Side-chain replacements in a nanobody against a DNA ligase BRCT domain

The target is the BRCT domain of DNA ligase from Nitrosomonas europaea.

Target sequence: RTNLAVPGKTFVLTGTLPTMTRDQAKNRIEQQGGKVTGSVSSATSYVVAGSDPGSKYARAIELGIPVLDEDQLLSLLRDTSSSE

Starting nanobody, numbered sequentially rather than by an antibody scheme: EVQLVESGGGVVQPGGSLRLSCAASGFTSSKSTMYWYRQAAGIERELIASIMSTGSTYYVDSVKGRFTISRDNSENTMYLQMNSLRAEDTGLYYCAKRDIIIDTSYNTLTYSAYWGQGTLVTVSS

This is the structural model for those sequences.
Amino acid sequence: RTNLAVPGKTFVLTGTLPTMTRDQAKNRIEQQGGKVTGSVSSATSYVVAGSDPGSKYARAIELGIPVLDEDQLLSLLRDTSSSE
Amino acid sequence: EVQLVESGGGVVQPGGSLRLSCAASGFTSSKSTMYWYRQAAGIERELIASIMSTGSTYYVDSVKGRFTISRDNSENTMYLQMNSLRAEDTGLYYCAKRDIIIDTSYNTLTYSAYWGQGTLVTVSS
């Protein structure tokens, strides 16, 4: 049994998140066992898209990778205190 | 329950314009990211545009500057204004919505897509 919300999951961030920087999002993901990478591939678990996302957004949709907004990311990480 | 109905397709000449509509029911479209896809014969559906709940838009390079996605929250309807149409724009145009359900008990995510029936756009001289 693990205490981590996203052990072994790989994330790509794109666009601008409404309440946090990419570095802050990366830190929260890593605290829960995830990894953040720079490019989208078929091995990518999730893409987190803010406003004005770039080509990584289209790549995720093409590959069928779930695209999360910030609120969905925080729900997946079990961190709802600041977004409520 | 979720229902998406496209309309506005038709036959136009190259350089012409069409405005597509996607009427939504069973959910509030302004709270969702909504998508336009197109499918040419013998090709997989391709994303062409999306509009996020924030109002942010995304367009693929092949339609940038020619297509504009918008929504009318009072009518729960999304639109695609297509200008400067080309023969390669011919295809069946779909609107779509995707749902994400997160189950933290199993650290799992369910990812579902809802599609309309499509509206046909034919660009020919």
């Amino acid at each position: 049994r693990t205490n981590l919300a996203v052990p072994g999951k790989t994330f790509v961030l794109t666009g601008t998140l409404p309440t946090m920087t990419r570095d802050q999002a990366k830190n929260r993901i890593e605290q829960q066992g995830g990894k953040v990478t720079g490019s989208v591939s078929s091995a990518t678990s999730y893409v987190v898209a803010g406003s004005d996302p770039g080509s990584k957004y289209a790549r995720a949709i093409e590959l069928g990778i779930p695209v999360l907004d910030e609120d969905q990311l925080l729900s997946l990480l079990r961190d709802t205190s600041s977004s409520e | 329950e979720v229902q998406l109905v496209e309309s506005g397709g038709g036959v136009v000449q190259p350089g012409g314009s069409l405005r597509l509509s996607c009427a939504a029911s069973g959910f509030t479209s302004s709270k969702s990211t909504m998508y336009w896809y197109r499918q040419a014969a013998g090709i997989e559906r391709e994303l062409i545009a999306s509009i996020m709940s924030t109002g942010s838009t995304y367009y693929v390079d092949s339609v940038k500057g020619r297509f504009t996605i918008s929504r009318d929250n009072s009518e729960n309807t999304m639109y695609l204004q297509m200008n400067s149409l080309r023969a390669e724009d011919t295809g069946l145009y779909y609107c779509a919505k995707r749902d994400i359900i997160i189950d933290t008990s199993y650290n799992t995510l369910t990812y579902s897509a809802y599609w309309g029936q499509g509206t046909l756009v034919t660009v020919s001289s």

The binding outcomes below rest on computed assessments of predicted structures, not on measurements.

1. Following Ser50→Ala and Ser56→Lys in CDR2, the binder is predicted to bind less tightly than the starting sequence, which remains the working design. Ser50 originally hydrogen-bonds to target Tyr57, and Ser56 rests against target Ser51. The candidate cannot be placed reliably on the target. Alanine lacks the hydroxyl for that bond, but the long, charged lysine could also be responsible.

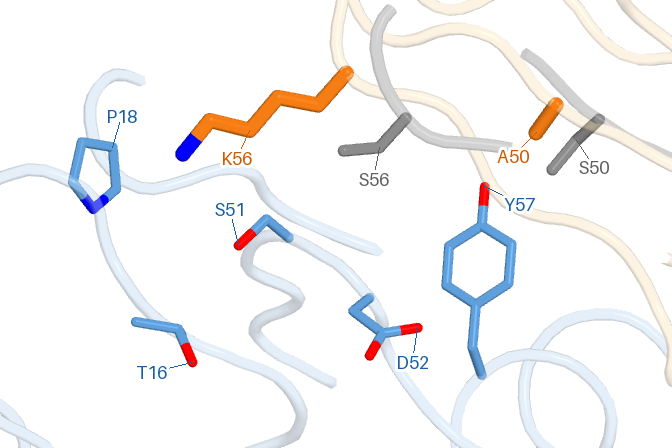
Ser50→Ala and Ser56→Lys near target Ser51, Asp52 and Tyr57, with old side chains gray, new ones orange and target residues blue. Dashes in these pictures mark polar contacts in a single prediction; the description keeps to bonds found in a majority of the models.

2. Carrying Met52→Phe and Tyr58→Thr in CDR2, the candidate is expected to be a weaker binder than the working design. Met52 lies against target Pro53 and Tyr57, and Tyr58 against target Tyr57 and Ala58. The new pose is uncertain. A rigid ring may fit poorly where methionine can bend, or threonine may cover too little surface.

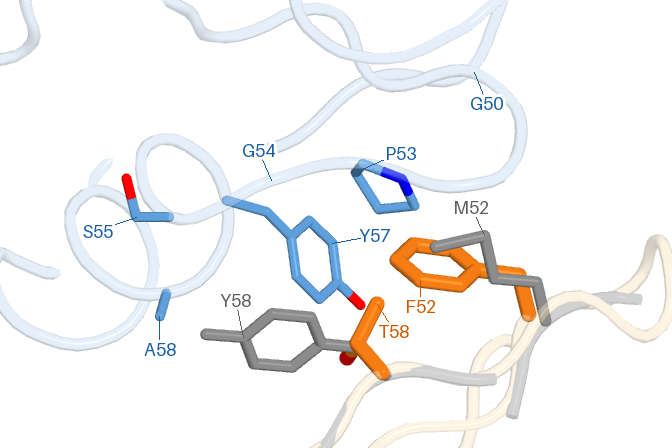
Met52→Phe and Tyr58→Thr, overlaid on the earlier pose, near target Pro53, Tyr57 and Ala58.

3. If Ser56→Asn is applied in CDR2, predicted binding stays about flat. Both small polar side chains sit against target Ser51, apparently doing the same job. The working design keeps serine.

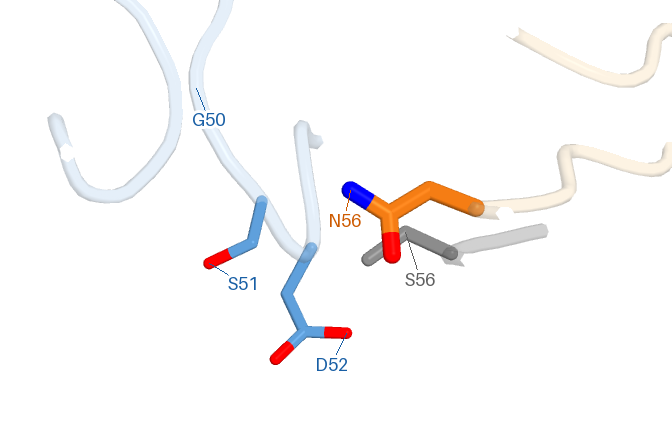
Ser56→Asn beside target Gly50, Ser51 and Asp52.

4. Following Asn107→His and Tyr111→Met in CDR3, the binder is predicted to bind more tightly. His107 keeps the contact with target Ala5 and adds hydrogen bonds to the backbone of target Leu76 and Arg78. Met111, like the tyrosine, meets target Pro66. Elsewhere, binder Arg98 gains a hydrogen bond to the backbone of target Ile65, and binder Thr104 settles against target Ser75. Histidine's new bonds are a plausible cause, though the pair does not isolate them. Both replacements are carried forward.

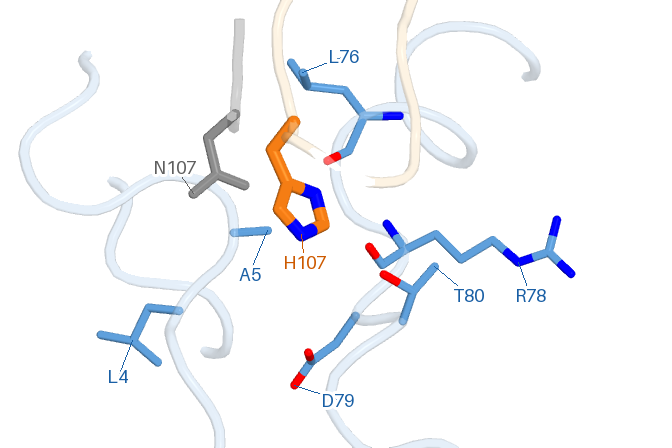
Asn107→His near target Ala5, Leu76 and Arg78.

5. Carrying Ile102→Gln and Thr104→Ser in CDR3, the candidate is modelled as a weaker binder and is set aside. Ile102 lies along a target helix at Gln72, Ser75 and Leu76, and Thr104 also touches target Ser75. No dependable pose emerges, but both replacements remove nonpolar surface, which may loosen packing against the helix.

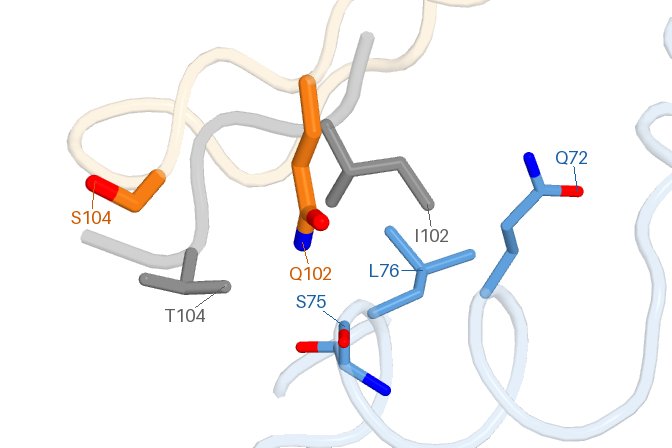
Ile102→Gln and Thr104→Ser beside target Gln72, Ser75 and Leu76.

6. If Ser50→Thr in CDR2 and Leu109→Arg in CDR3 are applied, predicted binding drops sharply, and neither is kept. Leu109 sits on target Tyr46 and Pro66, while Ser50 touches and hydrogen-bonds to target Tyr57. The candidate's placement is unresolved. Burying a charge on leucine's largely nonpolar patch is probably costly, although threonine's extra methyl might also crowd target Tyr57.

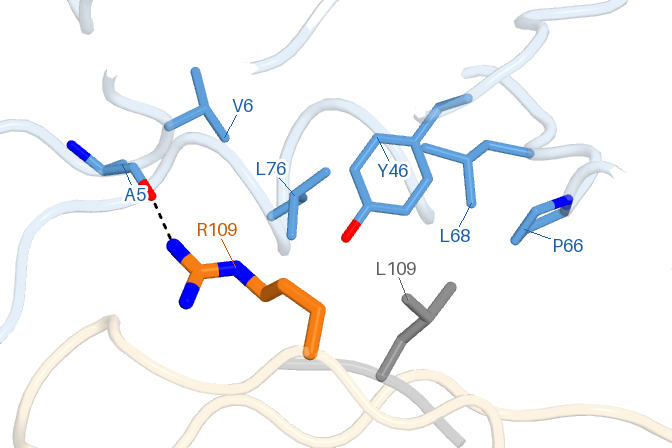
Leu109→Arg near target Tyr46, Pro66 and Leu68.

7. Following Thr54→Asn and Ser56→Asn in CDR2, the binder is expected to bind more tightly, and both enter the working design. Position 54 has no consistent target contact before or after. Position 56 stays against target Ser51 but loses a hydrogen bond to the backbone of target Asp52. Binder Arg98 shifts its hydrogen bond from the backbone of target Ile65 to that of Ile61. These contacts do not clearly explain the gain, and Ser56→Asn alone is neutral in candidate 3.

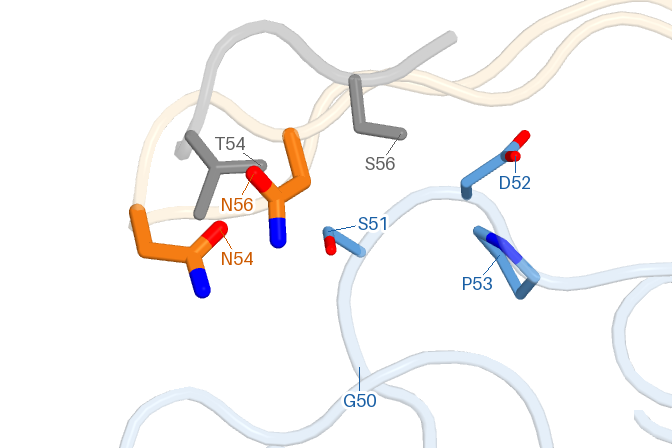
Thr54→Asn and Ser56→Asn with target Ser51, Asp52 and Pro53.

8. Carrying His107→Gln in CDR3, the candidate is predicted to be a weaker binder. Glutamine still touches target Ala5 but lacks the hydrogen bond to the backbone of target Leu76. Binder Arg98 also switches back from target Ile61 to Ile65. Histidine stays, and its ring may hold a donor in place better than flexible glutamine does.

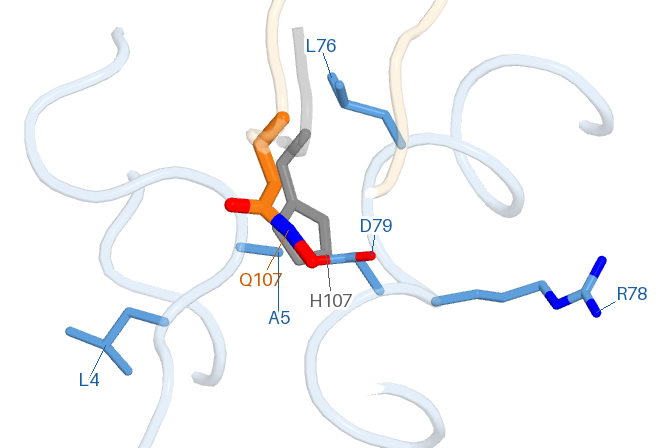
His107→Gln near target Ala5, Leu76 and Arg78.

9. If Asn54→Ser in CDR2 and Met111→Tyr in CDR3 are applied, computed binding is essentially level. Ser54 grazes target Asp69, where asparagine has no lasting contact, and Tyr111 touches target Ile65 as well as Pro66. Unless the effects cancel, tyrosine and methionine serve about equally here. The working design is unchanged.

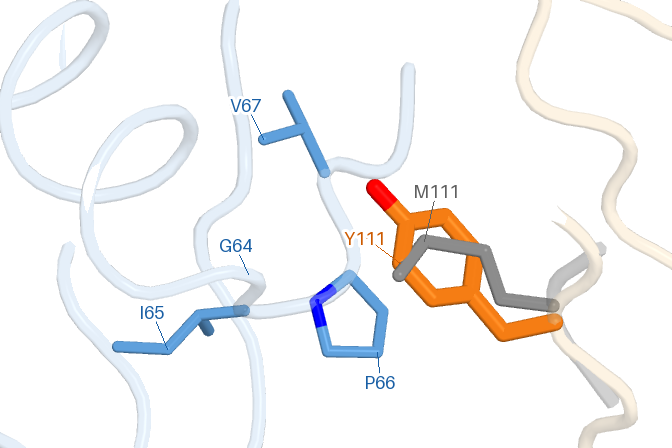
Met111→Tyr beside target Ile65 and Pro66.

10. Following Met111→Arg in CDR3, the binder is predicted to bind far less tightly, so methionine stays. Met111 covers target Pro66, whereas the arginine candidate has no trustworthy pose. Proline's nonpolar ring offers nothing to compensate a charge, which may explain why it accepts methionine or tyrosine more readily.

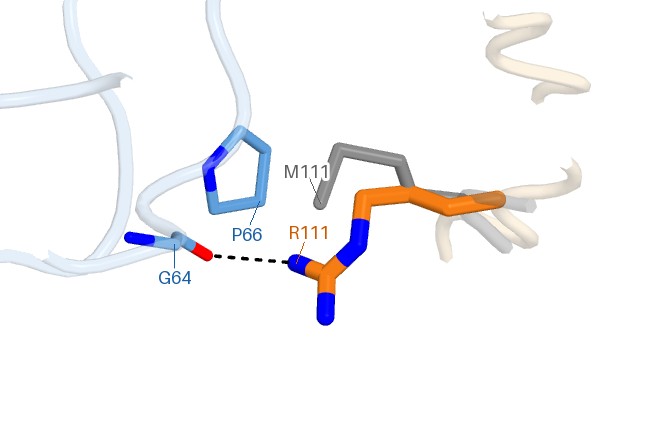
Met111→Arg near target Gly64 and Pro66.

11. Carrying Tyr58→Val in CDR2 and Met111→Phe in CDR3, the candidate is expected to be a much weaker binder and is dropped. Tyr58 spans target Pro53, Tyr57 and Ala58, and Met111 meets target Pro66; the new contacts cannot be assigned. Since position 111 tolerates tyrosine, losing the broad ring at 58 is the likelier cause, though it is not tested alone.

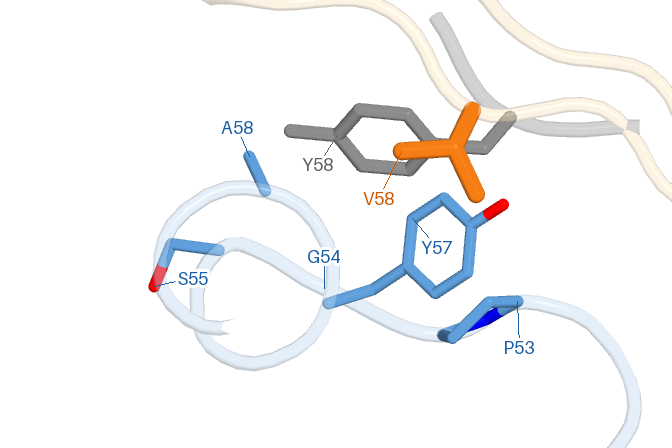
Tyr58→Val near target Pro53, Tyr57 and Ala58.

12. If Ser53→Gly is applied in CDR2, predicted binding goes up, and glycine joins the working design. Serine only brushes target Asp69 and glycine makes no persistent contact, so the contacts do not account for the gain. Glycine's backbone freedom may let the loop settle more comfortably.

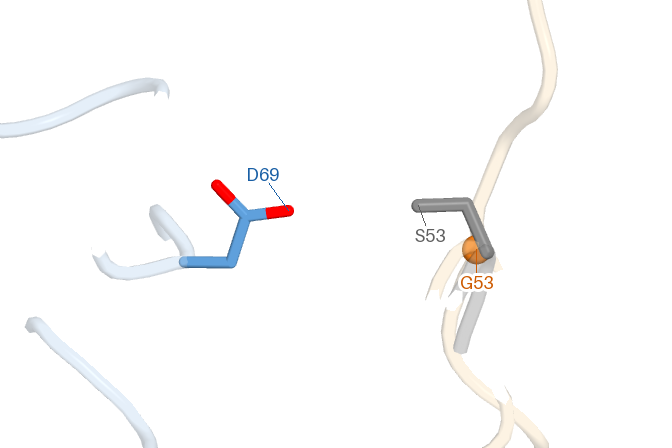
Ser53→Gly with target Asp69.

13. Following Asn56→Ser in CDR2 and His107→Asn in CDR3, the binder is modelled to bind less tightly, and neither is retained. Position 56 goes from resting on target Ser51 to skimming Gly50 and Ser51. Asn107 preserves both the contact with target Ala5 and the bond to the backbone of target Leu76. Looser packing at 56 or the loss of histidine's ring could be responsible.

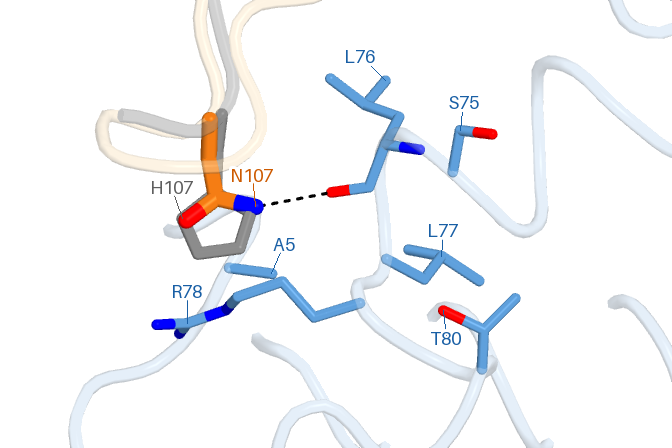
His107→Asn near target Ala5, Leu76 and Arg78.

14. Carrying Arg98→Thr and Ser105→Tyr in CDR3, the candidate is predicted to be a stronger binder and becomes the working design. Thr98 gives up arginine's packing and backbone hydrogen bond at target Ile61. Tyr105 lies against target Thr80, which serine scarcely reaches, and binder Met52 trades target Pro53 for Ala49. The added aromatic surface may help, as may removing a long, charged side chain; the two effects are not separated.

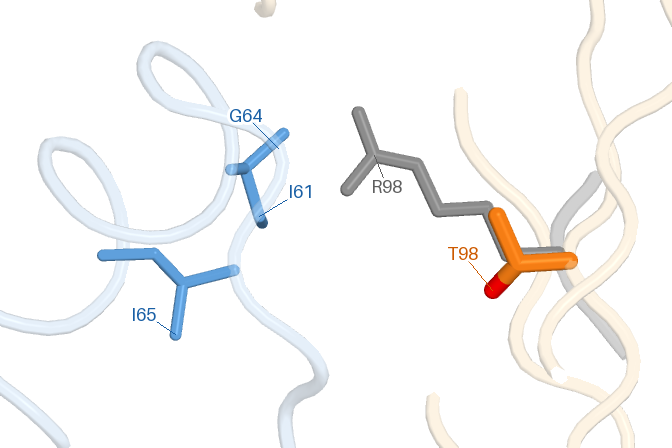
Arg98→Thr with target Ile61, Gly64 and Ile65.

15. If Tyr35→Trp is applied in CDR1, computed binding goes down, so tyrosine stays. Either ring contacts target Ile61, and the candidate even adds contacts from binder Leu47 to target Ala58 and from binder Met52 to target Pro53. These leave the loss unexplained, though the bulkier indole may fit less well.

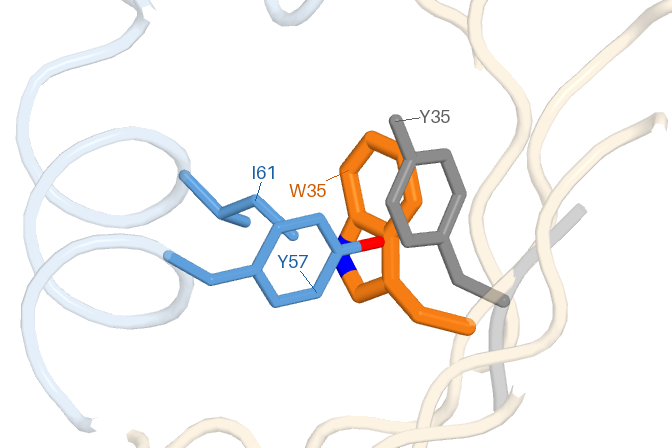
Tyr35→Trp beside target Tyr57 and Ile61.

16. Following Asn54→Lys in CDR2 and Ile100→Phe in CDR3, the binder is expected to bind far less tightly, and both are discarded. Lys54 exchanges a glancing contact with target Asp69 for a salt bridge to Asp71. Phe100 extends beyond isoleucine's partner, target Leu68, to Pro66, Val67 and Gln72. The loss is not evident from these added contacts; perhaps accommodating the ring or the lysine strains the interface.

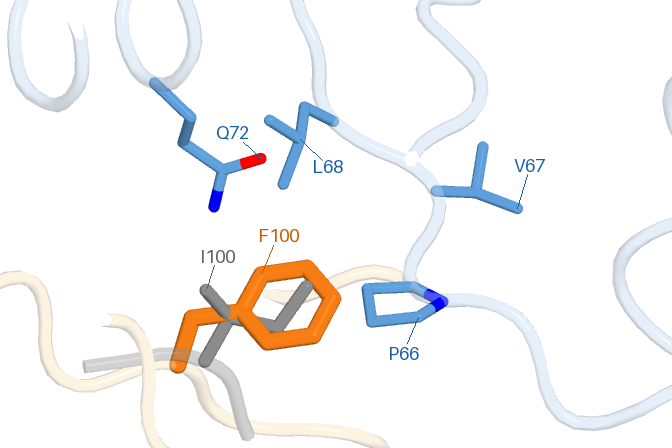
Ile100→Phe near target Pro66, Val67, Leu68 and Gln72.

17. Carrying Ile100→Gly in CDR3, the candidate is predicted to be a weaker binder, so isoleucine stays. Glycine loses the contact with target Leu68 and only just reaches target Gln72. Lost hydrophobic packing is the likely cause, possibly compounded by a more flexible loop.

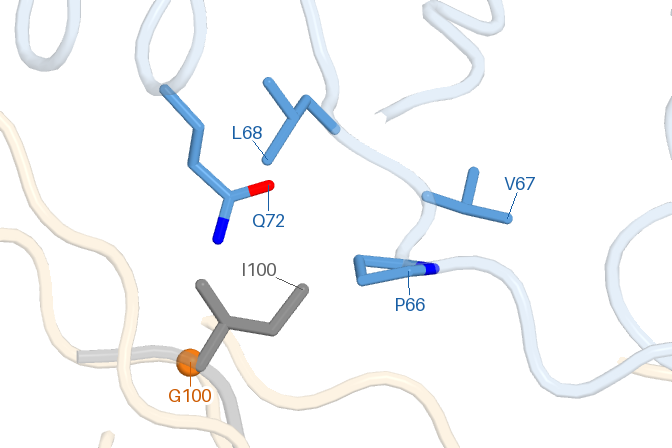
Ile100→Gly near target Leu68 and Gln72.

The best design overall is candidate 14, which carries Ser53→Gly, Thr54→Asn, Ser56→Asn, Arg98→Thr, Ser105→Tyr, Asn107→His and Tyr111→Met. It is predicted to bind far better than the start, with moderate confidence in its modelled interface.

Final sequence: EVQLVESGGGVVQPGGSLRLSCAASGFTSSKSTMYWYRQAAGIERELIASIMGNGNTYYVDSVKGRFTISRDNSENTMYLQMNSLRAEDTGLYYCAKTDIIIDTYYHTLTMSAYWGQGTLVTVSS

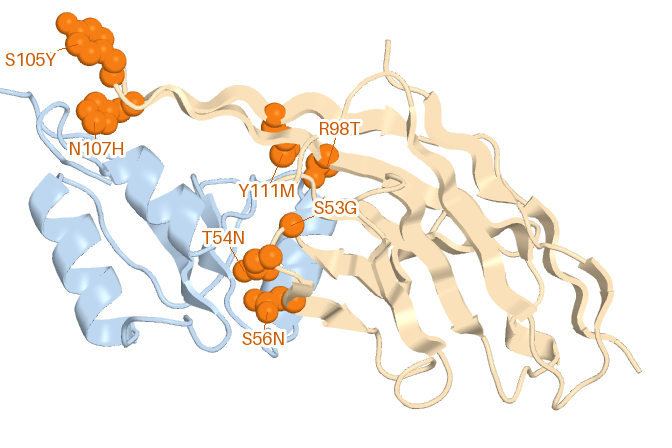
The final complex, with the target pale blue, the binder pale orange and side chains that differ from the start as orange spheres.

Against this target, the predictions favor close, mostly nonpolar packing supported by well-placed hydrogen bonds. Around one target helix, binder Tyr35 and framework Leu47 cover target Ile61, while the binder's small Ser50, flexible Met52 and aromatic Tyr58 surround target Tyr57. The rest of CDR2 does best with Gly53, Asn54 and Asn56, for reasons the contacts leave open.

In CDR3, the predictions favor medium-sized hydrophobic side chains: Ile100 on target Leu68, Ile102 along the target helix at Gln72, Ser75 and Leu76, and Leu109 on target Tyr46, Pro66 and Leu68. Position 111 takes methionine or tyrosine over target Pro66, and histidine at 107 bonds to the backbone of target Leu76. Tyr105 against target Thr80 is favored together with binder Thr98.

Single replacements argue against arginine at binder position 111, glycine at 100, glutamine at 107 and tryptophan at 35. Paired replacements, less conclusively, disfavor a charge at 109, a polar residue at 102, a small residue at 58, changes to Ser50, and Phe100 with Lys54. Extra contacts alone do not ensure better predicted binding.